Editing a minibinder against a bacterial N-acetyltransferase domain

The starting design is a 90-residue helical minibinder that lays its fourth helix across a bacterial N-acetyltransferase domain-containing protein. Every structure here, and every verdict on whether binding rises, falls or holds, comes from computation rather than measurement.

Target: MIHLVKVNGGNIYDILSLNVEESQKSFVSDNKTSLAEAYAAVTGGGHVFPFGIYDDDTPVGFVMIGFGTDEYWEDHPGVAEDNYNIWRFMIDFRYQNKGFGRAAMKLILDFVRTYPCGKADKCWISYEPENTVAEKLYSSFGFEPNGETDGNEIVAVLNL

Starting binder: MSDDDEDLEDGPENLAEHNRLVEEIAAELKELLAKSPEVSEEDKERLMAEFRALAAKVNPNKFSWREKLELVRILMALLAQDLALEAAAQ

Along that helix, the binder's L71, I74, L75 and L78 cover a largely hydrophobic surface that includes the target's V7, I12, Y13, L16, L35, Y39 and P50. On either side, binder E67 and D82 form salt bridges with target K32 and K6. Each mutant is made from the incumbent, the best design so far, and compared with it. Edits always name binder residues.

1. Is E28D/E67R/A77T a neutral change for predicted binding? Result: No, it is highly detrimental, and no reliable pose emerges. In the incumbent, E28 hydrogen-bonds to target Y39, A77 rests against the same tyrosine, and E67 pairs with target K32. Aspartate shortens the reach to the tyrosine, threonine adds a hydroxyl beside it, and arginine brings a positive charge up to a lysine. Any of these could contribute, and the mutant is dropped.

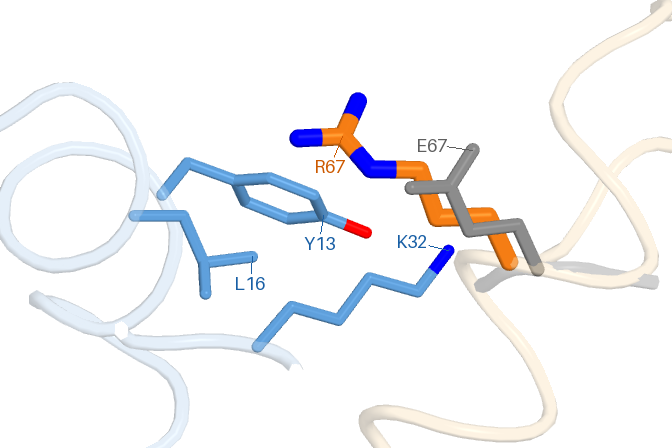
E67R near target Y13, L16 and K32, with the mutant overlaid on the earlier pose; old side chains are gray, new ones orange and target residues blue. These views use one predicted model apiece and draw its polar contacts as dashes; the text follows the consensus of the predictions, so the two can differ.

2. Is predicted binding impaired by M1R/I74E? Result: Yes, severely, leaving no trustworthy placement on the target. M1, at the binder's tip, only grazes target S17, whereas I74 lies against target L35 and Y39 in the middle of the interface. Burying a carboxylate there would cost it its surrounding water, so I74E is the likelier culprit, although it is not tested alone.

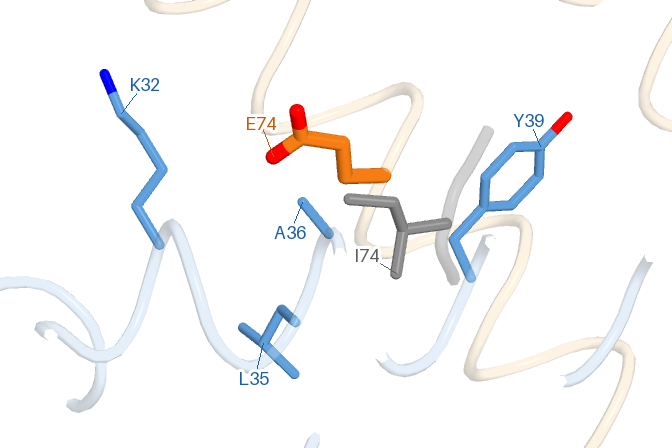
I74E with target K32, L35, A36 and Y39.

3. Is the L71I mutant predicted to strengthen or weaken binding? Result: To weaken it greatly; the model cannot dock it with confidence. L71 fits against target I12, Y13 and L16. Isoleucine has the same size and similar hydrophobicity, but it branches at the beta carbon, next to the backbone, and suits a helix less well. This lone edit suggests that the patch needs a particular shape as well as a nonpolar surface.

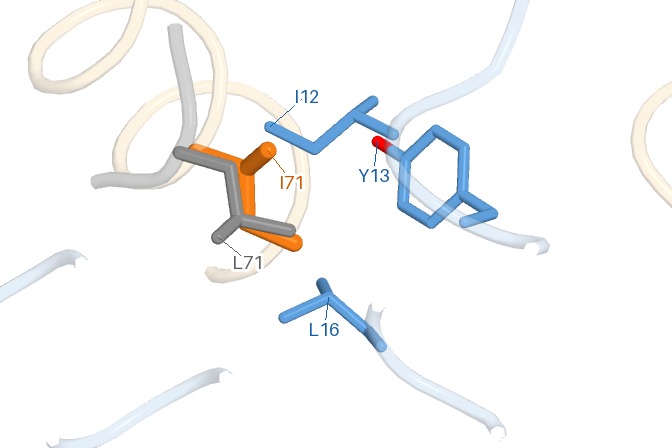
L71I with target I12, Y13 and L16.

4. Suppose A27K/A34K/L75V were introduced. What would happen to predicted binding? Result: It would probably weaken sharply, as no convincing complex is found. The two alanines in the binder's second helix have no lasting contact with the target, while L75 touches target V7, N8 and I12. A shorter, beta-branched valine may fail to reach that patch, though the lysines could also disturb the binder itself.

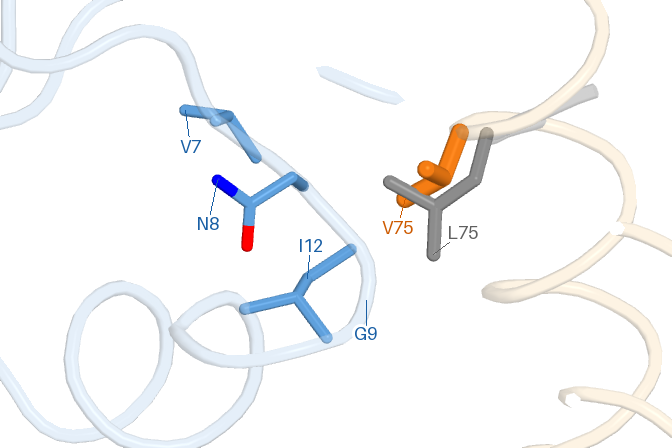
L75V with target V7, N8, G9 and I12.

5. Judge L71V/I74F/Q81W: does predicted binding drop? Result: Yes, steeply, and the pose becomes uncertain. Valine shortens the side chain facing target I12, Y13 and L16, and phenylalanine puts a rigid ring against target L35 and Y39. Q81 lies along target V42 and H47 and hydrogen-bonds to the backbone of target V48, an arrangement that bulky tryptophan is unlikely to copy. Blame cannot be assigned, but a beta-branched residue at 71 again accompanies a loss.

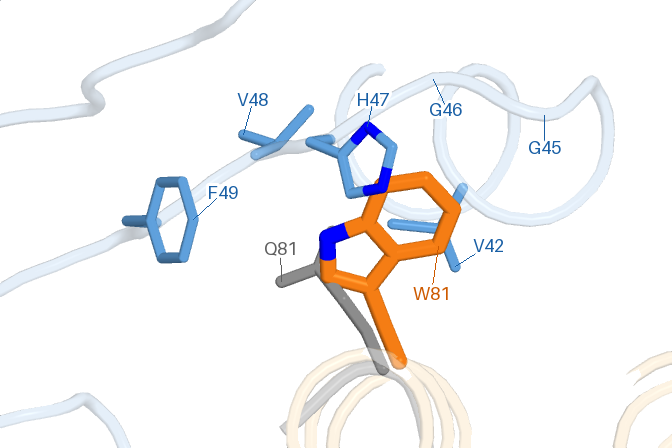
Q81W near target V42, H47, V48 and F49, with the mutant overlaid on the earlier pose.

6. Determine whether predicted binding rises after A77V. Result: Yes, it rises. Alanine touches only target Y39, while valine keeps that contact and extends to V42 and T43 on the same target helix. Binder E28 also now packs against the tyrosine. The two added methyl groups appear to fill spare room with nonpolar surface, so beta branching is acceptable at this position. This mutant becomes the incumbent.

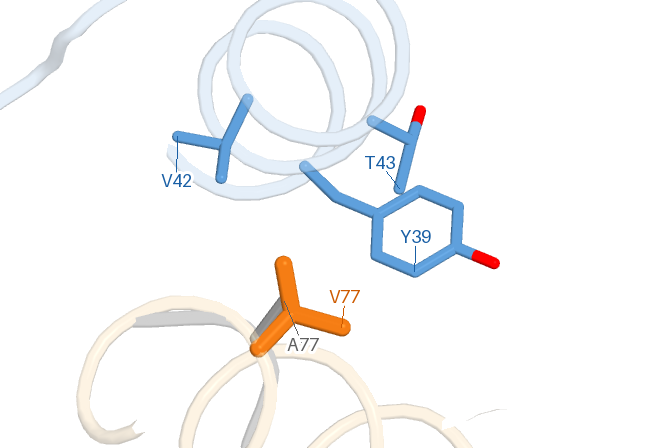
A77V with target Y39, V42 and T43.

7. Is K57E/K62N neutral as far as predicted binding goes? Result: No, it is beneficial. Neither loop position holds a contact with the target, before or after, but the neighbouring binder residue F63 now settles against target Y13 and L16. Removing two positive charges may change how the loop sits and let that ring extend the hydrophobic interface. Their separate effects are unknown, and both edits are carried forward.

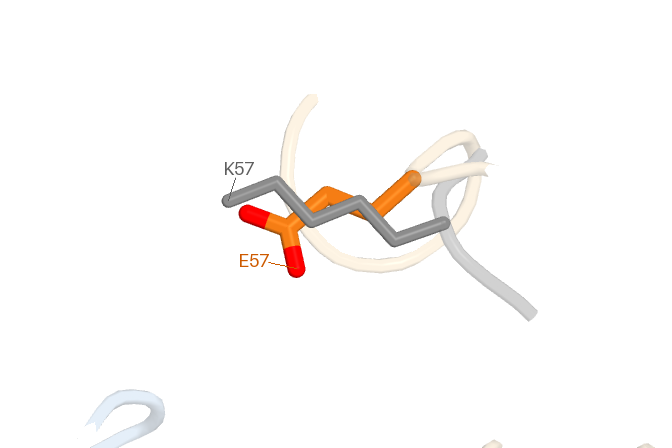
K57E, with no target residue close enough to be drawn.

8. Does D10N impair predicted binding? Result: No, it is preserved at about the same level. Position 10 lies in the loop near the binder's N-terminus, where neither aspartate nor asparagine engages the target. Trading a charge for a similarly sized amide seems to matter little there, and the incumbent stays.

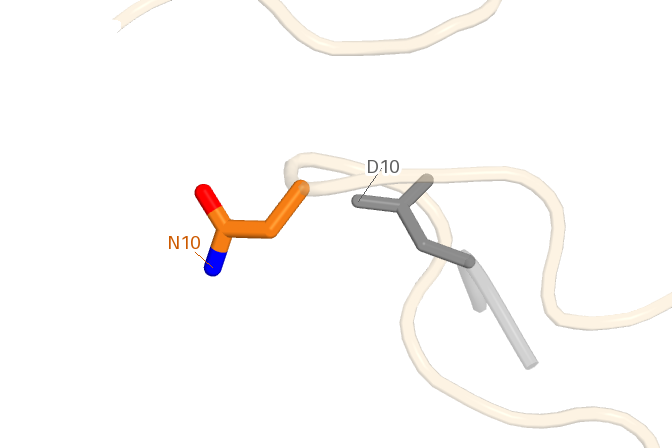
D10N, with the old binder overlaid on the new pose and no target residue near enough to show.

9. Is R73V/V77I predicted to strengthen or weaken binding? Result: To weaken it drastically, with no dependable binding mode left. In the incumbent, R73 both packs against target Y39 and hydrogen-bonds to it, and a short valine side chain cannot supply that bond. Isoleucine at 77 may also overfill the space by target Y39, V42 and T43. Because the edits come together, this does not establish a size limit at 77.

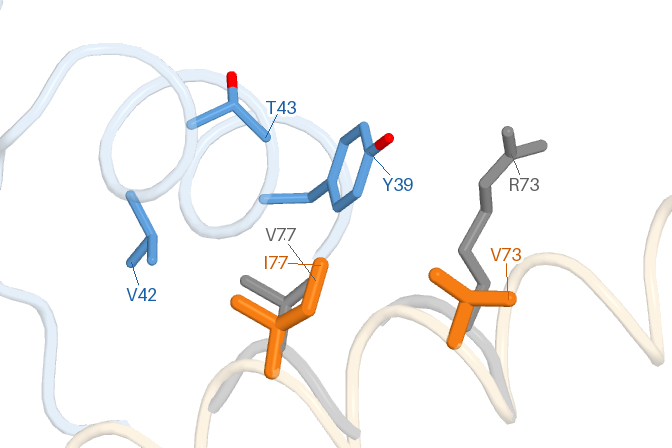
R73V/V77I with target Y39, V42 and T43.

10. Suppose the binder carried S36A/L47I/L79R. How would predicted binding respond? Result: It would likely improve. Position 36 is in a loop, 47 in the third helix and 79 in the fourth, and none has a persistent target contact in either design. Binder L85 even loses a contact with target C117, so the contacts do not explain the gain. An effect on the binder's own fold or surface is possible. All three edits enter the new incumbent.

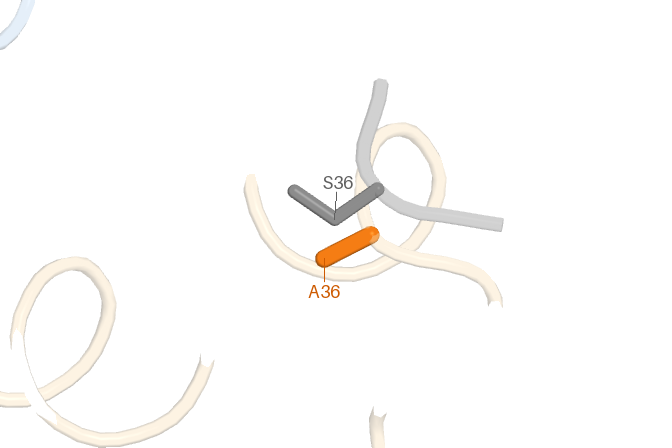
S36A, with no target residue within drawing range.

11. Consider G11S: does predicted binding fall? Result: No, it holds steady. Serine adds a small polar side chain and restricts the backbone more than glycine does, but this part of the binder's N-terminal loop stays clear of the target either way. The edit is not kept.

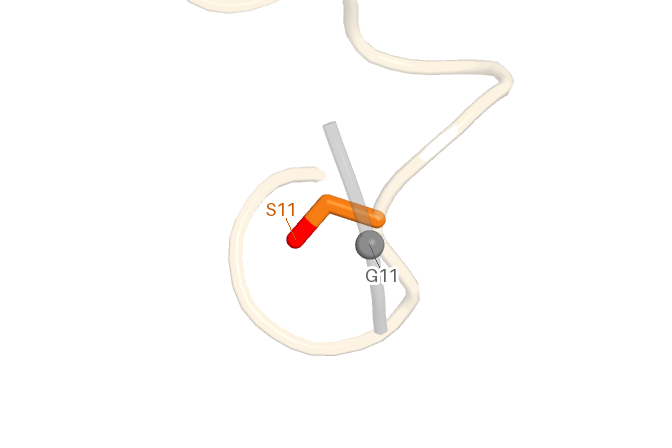
G11S, with no target residue nearby to draw.

12. Does predicted binding rise after D10N/G11S/E38G? Result: No, it stays roughly flat. Two edits that are individually neutral are joined by one that removes a glutamate from another binder loop. None of these positions makes a stable target contact before or after, which probably explains why two acidic side chains can go unmissed. The incumbent stands.

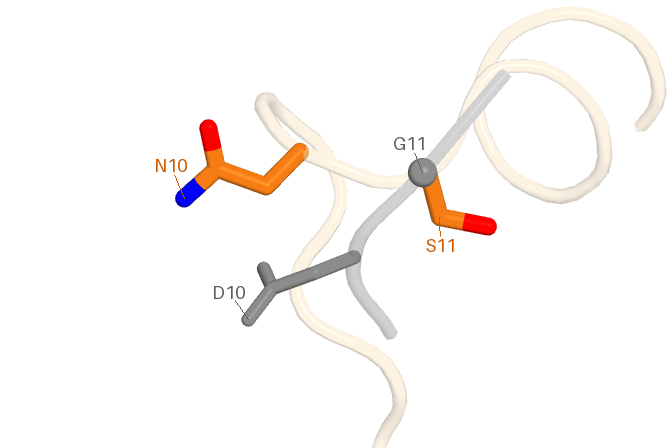
D10N/G11S, with the old binder overlaid on the new pose and no target residue close enough to appear.

13. Is F63A/V77A a neutral change in the prediction? Result: No, it is detrimental. Alanine at 63 gives up the ring's contacts with target Y13 and L16. Alanine at 77 retains target Y39 but loses V42 and T43, and binder E28 stops packing on the tyrosine. New packing of binder E67 on target K32 and binder L85 on target C117 does not make up the difference. The loss fits the earlier benefit of valine, although the share due to F63A is unresolved. The incumbent keeps F63 and V77.

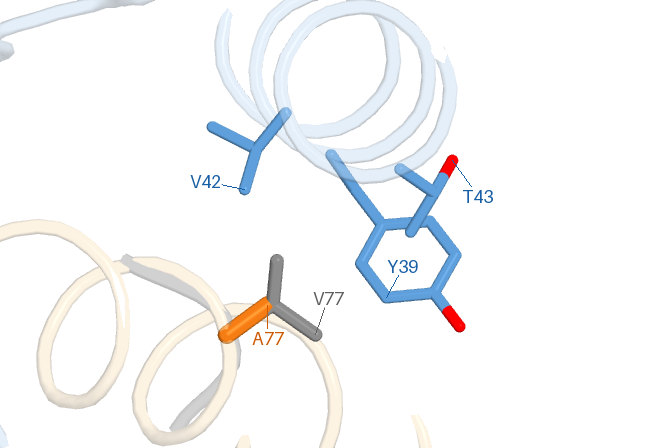
V77A with target Y39, V42 and T43.

14. Is predicted binding impaired by D10N in the present incumbent? Result: No, it is essentially unchanged. The binder now carries S36A/L47I/L79R, yet position 10 still has no regular partner on the target. Its charge again seems unimportant, and the edit is not adopted.

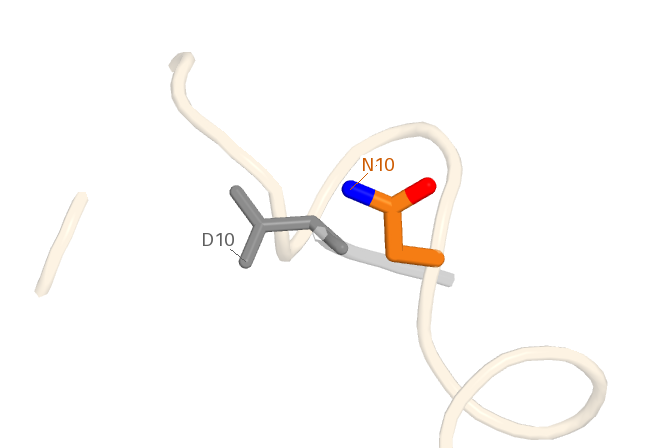
D10N, with no target residue in range of the close-up.

15. Is E28R/D82T/L85V expected to strengthen or weaken binding? Result: To weaken it heavily; no pose can be assigned with confidence. E28 hydrogen-bonds to and packs on target Y39, D82 pairs with target K6, and L85 covers target H47 and F49. Arginine reverses the charge at 28, threonine cannot form the salt bridge, and valine has less reach toward the two rings. Each is a plausible cost, but none is isolated.

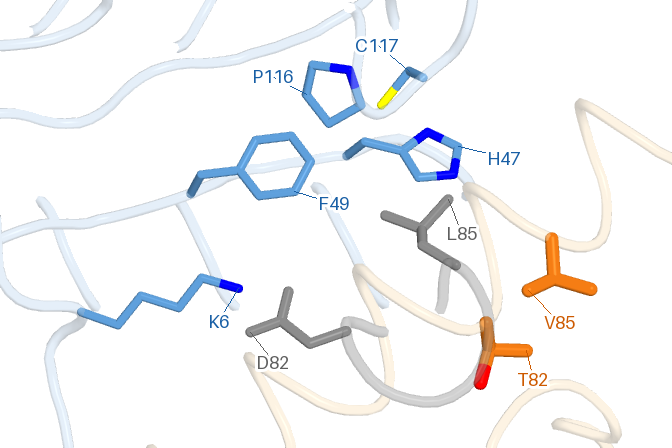
D82T/L85V near target K6, H47, F49, P116 and C117, with the mutant overlaid on the earlier pose.

16. Suppose E38G/F51M were introduced. What would become of predicted binding? Result: Probably little change at all. Neither the loop position 38 nor position 51 in the binder's third helix keeps contact with the target in either design. Methionine is flexible and hydrophobic, so it may stand in adequately for phenylalanine within the binder. With no clear gain, the incumbent remains.

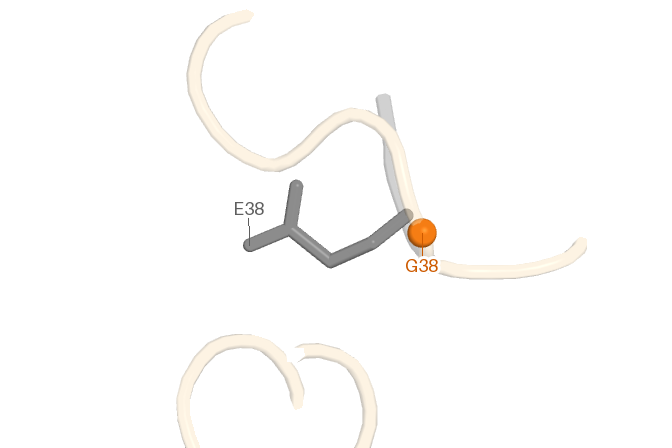
E38G, with no target residue close enough to include.

17. Judge I74L/L75R/Q81N: does predicted binding drop? Result: Yes, by a wide margin, and no credible pose remains. Leucine alters the shape that meets target L35 and Y39. Arginine brings a charge to the mostly nonpolar patch at target V7, N8 and I12. Asparagine keeps the amide of Q81 but is one carbon shorter, so it may not reach the backbone of target V48. The combined loss leaves open whether any one edit is tolerable alone.

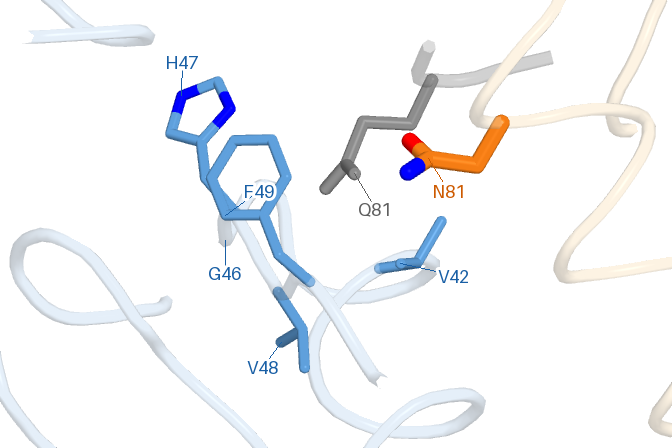
Q81N with target V42, G46, H47, V48 and F49.

18. Determine whether predicted binding rises after E67L/R73E/V77E. Result: No, it falls far, and the binder's placement is unreliable. Leucine cannot keep the salt bridge from E67 to target K32. Glutamates replace both R73, which bonds to and packs on target Y39, and V77, which sits against target Y39, V42 and T43. Two acids a helical turn apart may repel each other and be costly to bury, though their part cannot be separated from that of E67L.

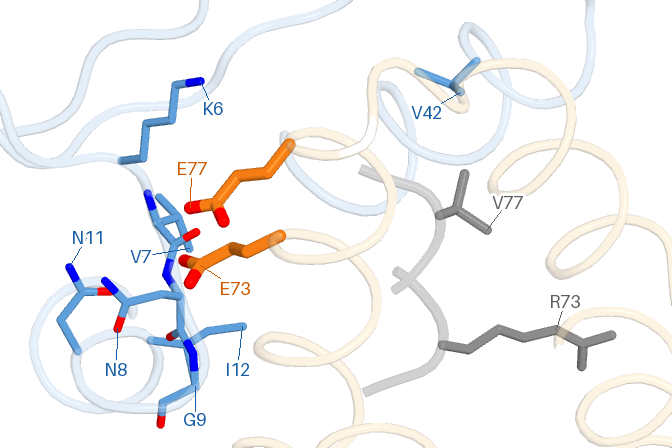
R73E/V77E near target K6, V7, N8, I12 and V42, with the mutant overlaid on the earlier pose.

The best design overall is the incumbent from mutant 10, carrying S36A/L47I/K57E/K62N/A77V/L79R. It is predicted to bind far better than the starting design, with a confidently modelled interface.

Final binder: MSDDDEDLEDGPENLAEHNRLVEEIAAELKELLAKAPEVSEEDKERIMAEFRALAAEVNPNNFSWREKLELVRILMVLRAQDLALEAAAQ

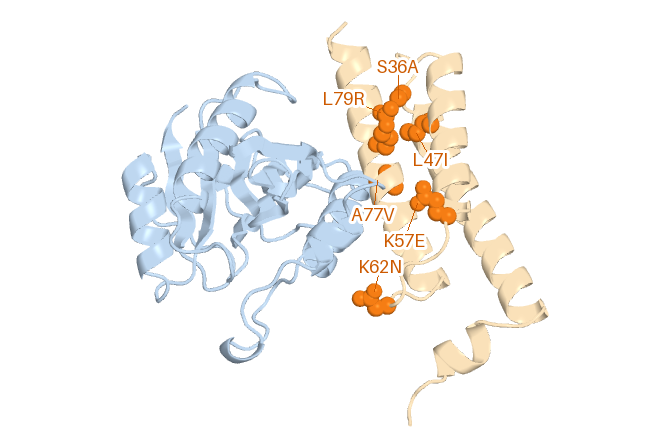
The final complex, with the target pale blue, the binder pale orange and the side chains that differ from the start as orange spheres.

For this target, the predictions favor a helix with a closely fitted hydrophobic face. The best design places L71 against target I12, Y13 and L16, I74 against target L35 and Y39, L75 against target V7, N8 and I12, L78 on target P50, and L85 on target H47 and F49. Valine is preferred to alanine at binder position 77, where it spans target Y39, V42 and T43. The binder's loop extends this surface, with P60 on target Y13 and F63 on target Y13 and L16.

Around that face, the favored design keeps polar side chains with the reach and charge to meet their partners. Binder E28 and R73 hydrogen-bond to target Y39, binder Q81 bonds to the backbone of target V48, and the binder's acidic E67 and D82 pair with target K32 and K6.

The clearest thing to avoid is reshaping L71, where even isoleucine brings a large predicted loss. The predictions also disfavor mutants that put charges at binder positions 74, 75 or 77, or that remove the salt bridges and hydrogen bonds, though that evidence comes from combined edits. Binder positions 10, 11, 38 and 51 tolerate the substitutions tried, while other edits away from the target can improve predicted binding without making any contact themselves.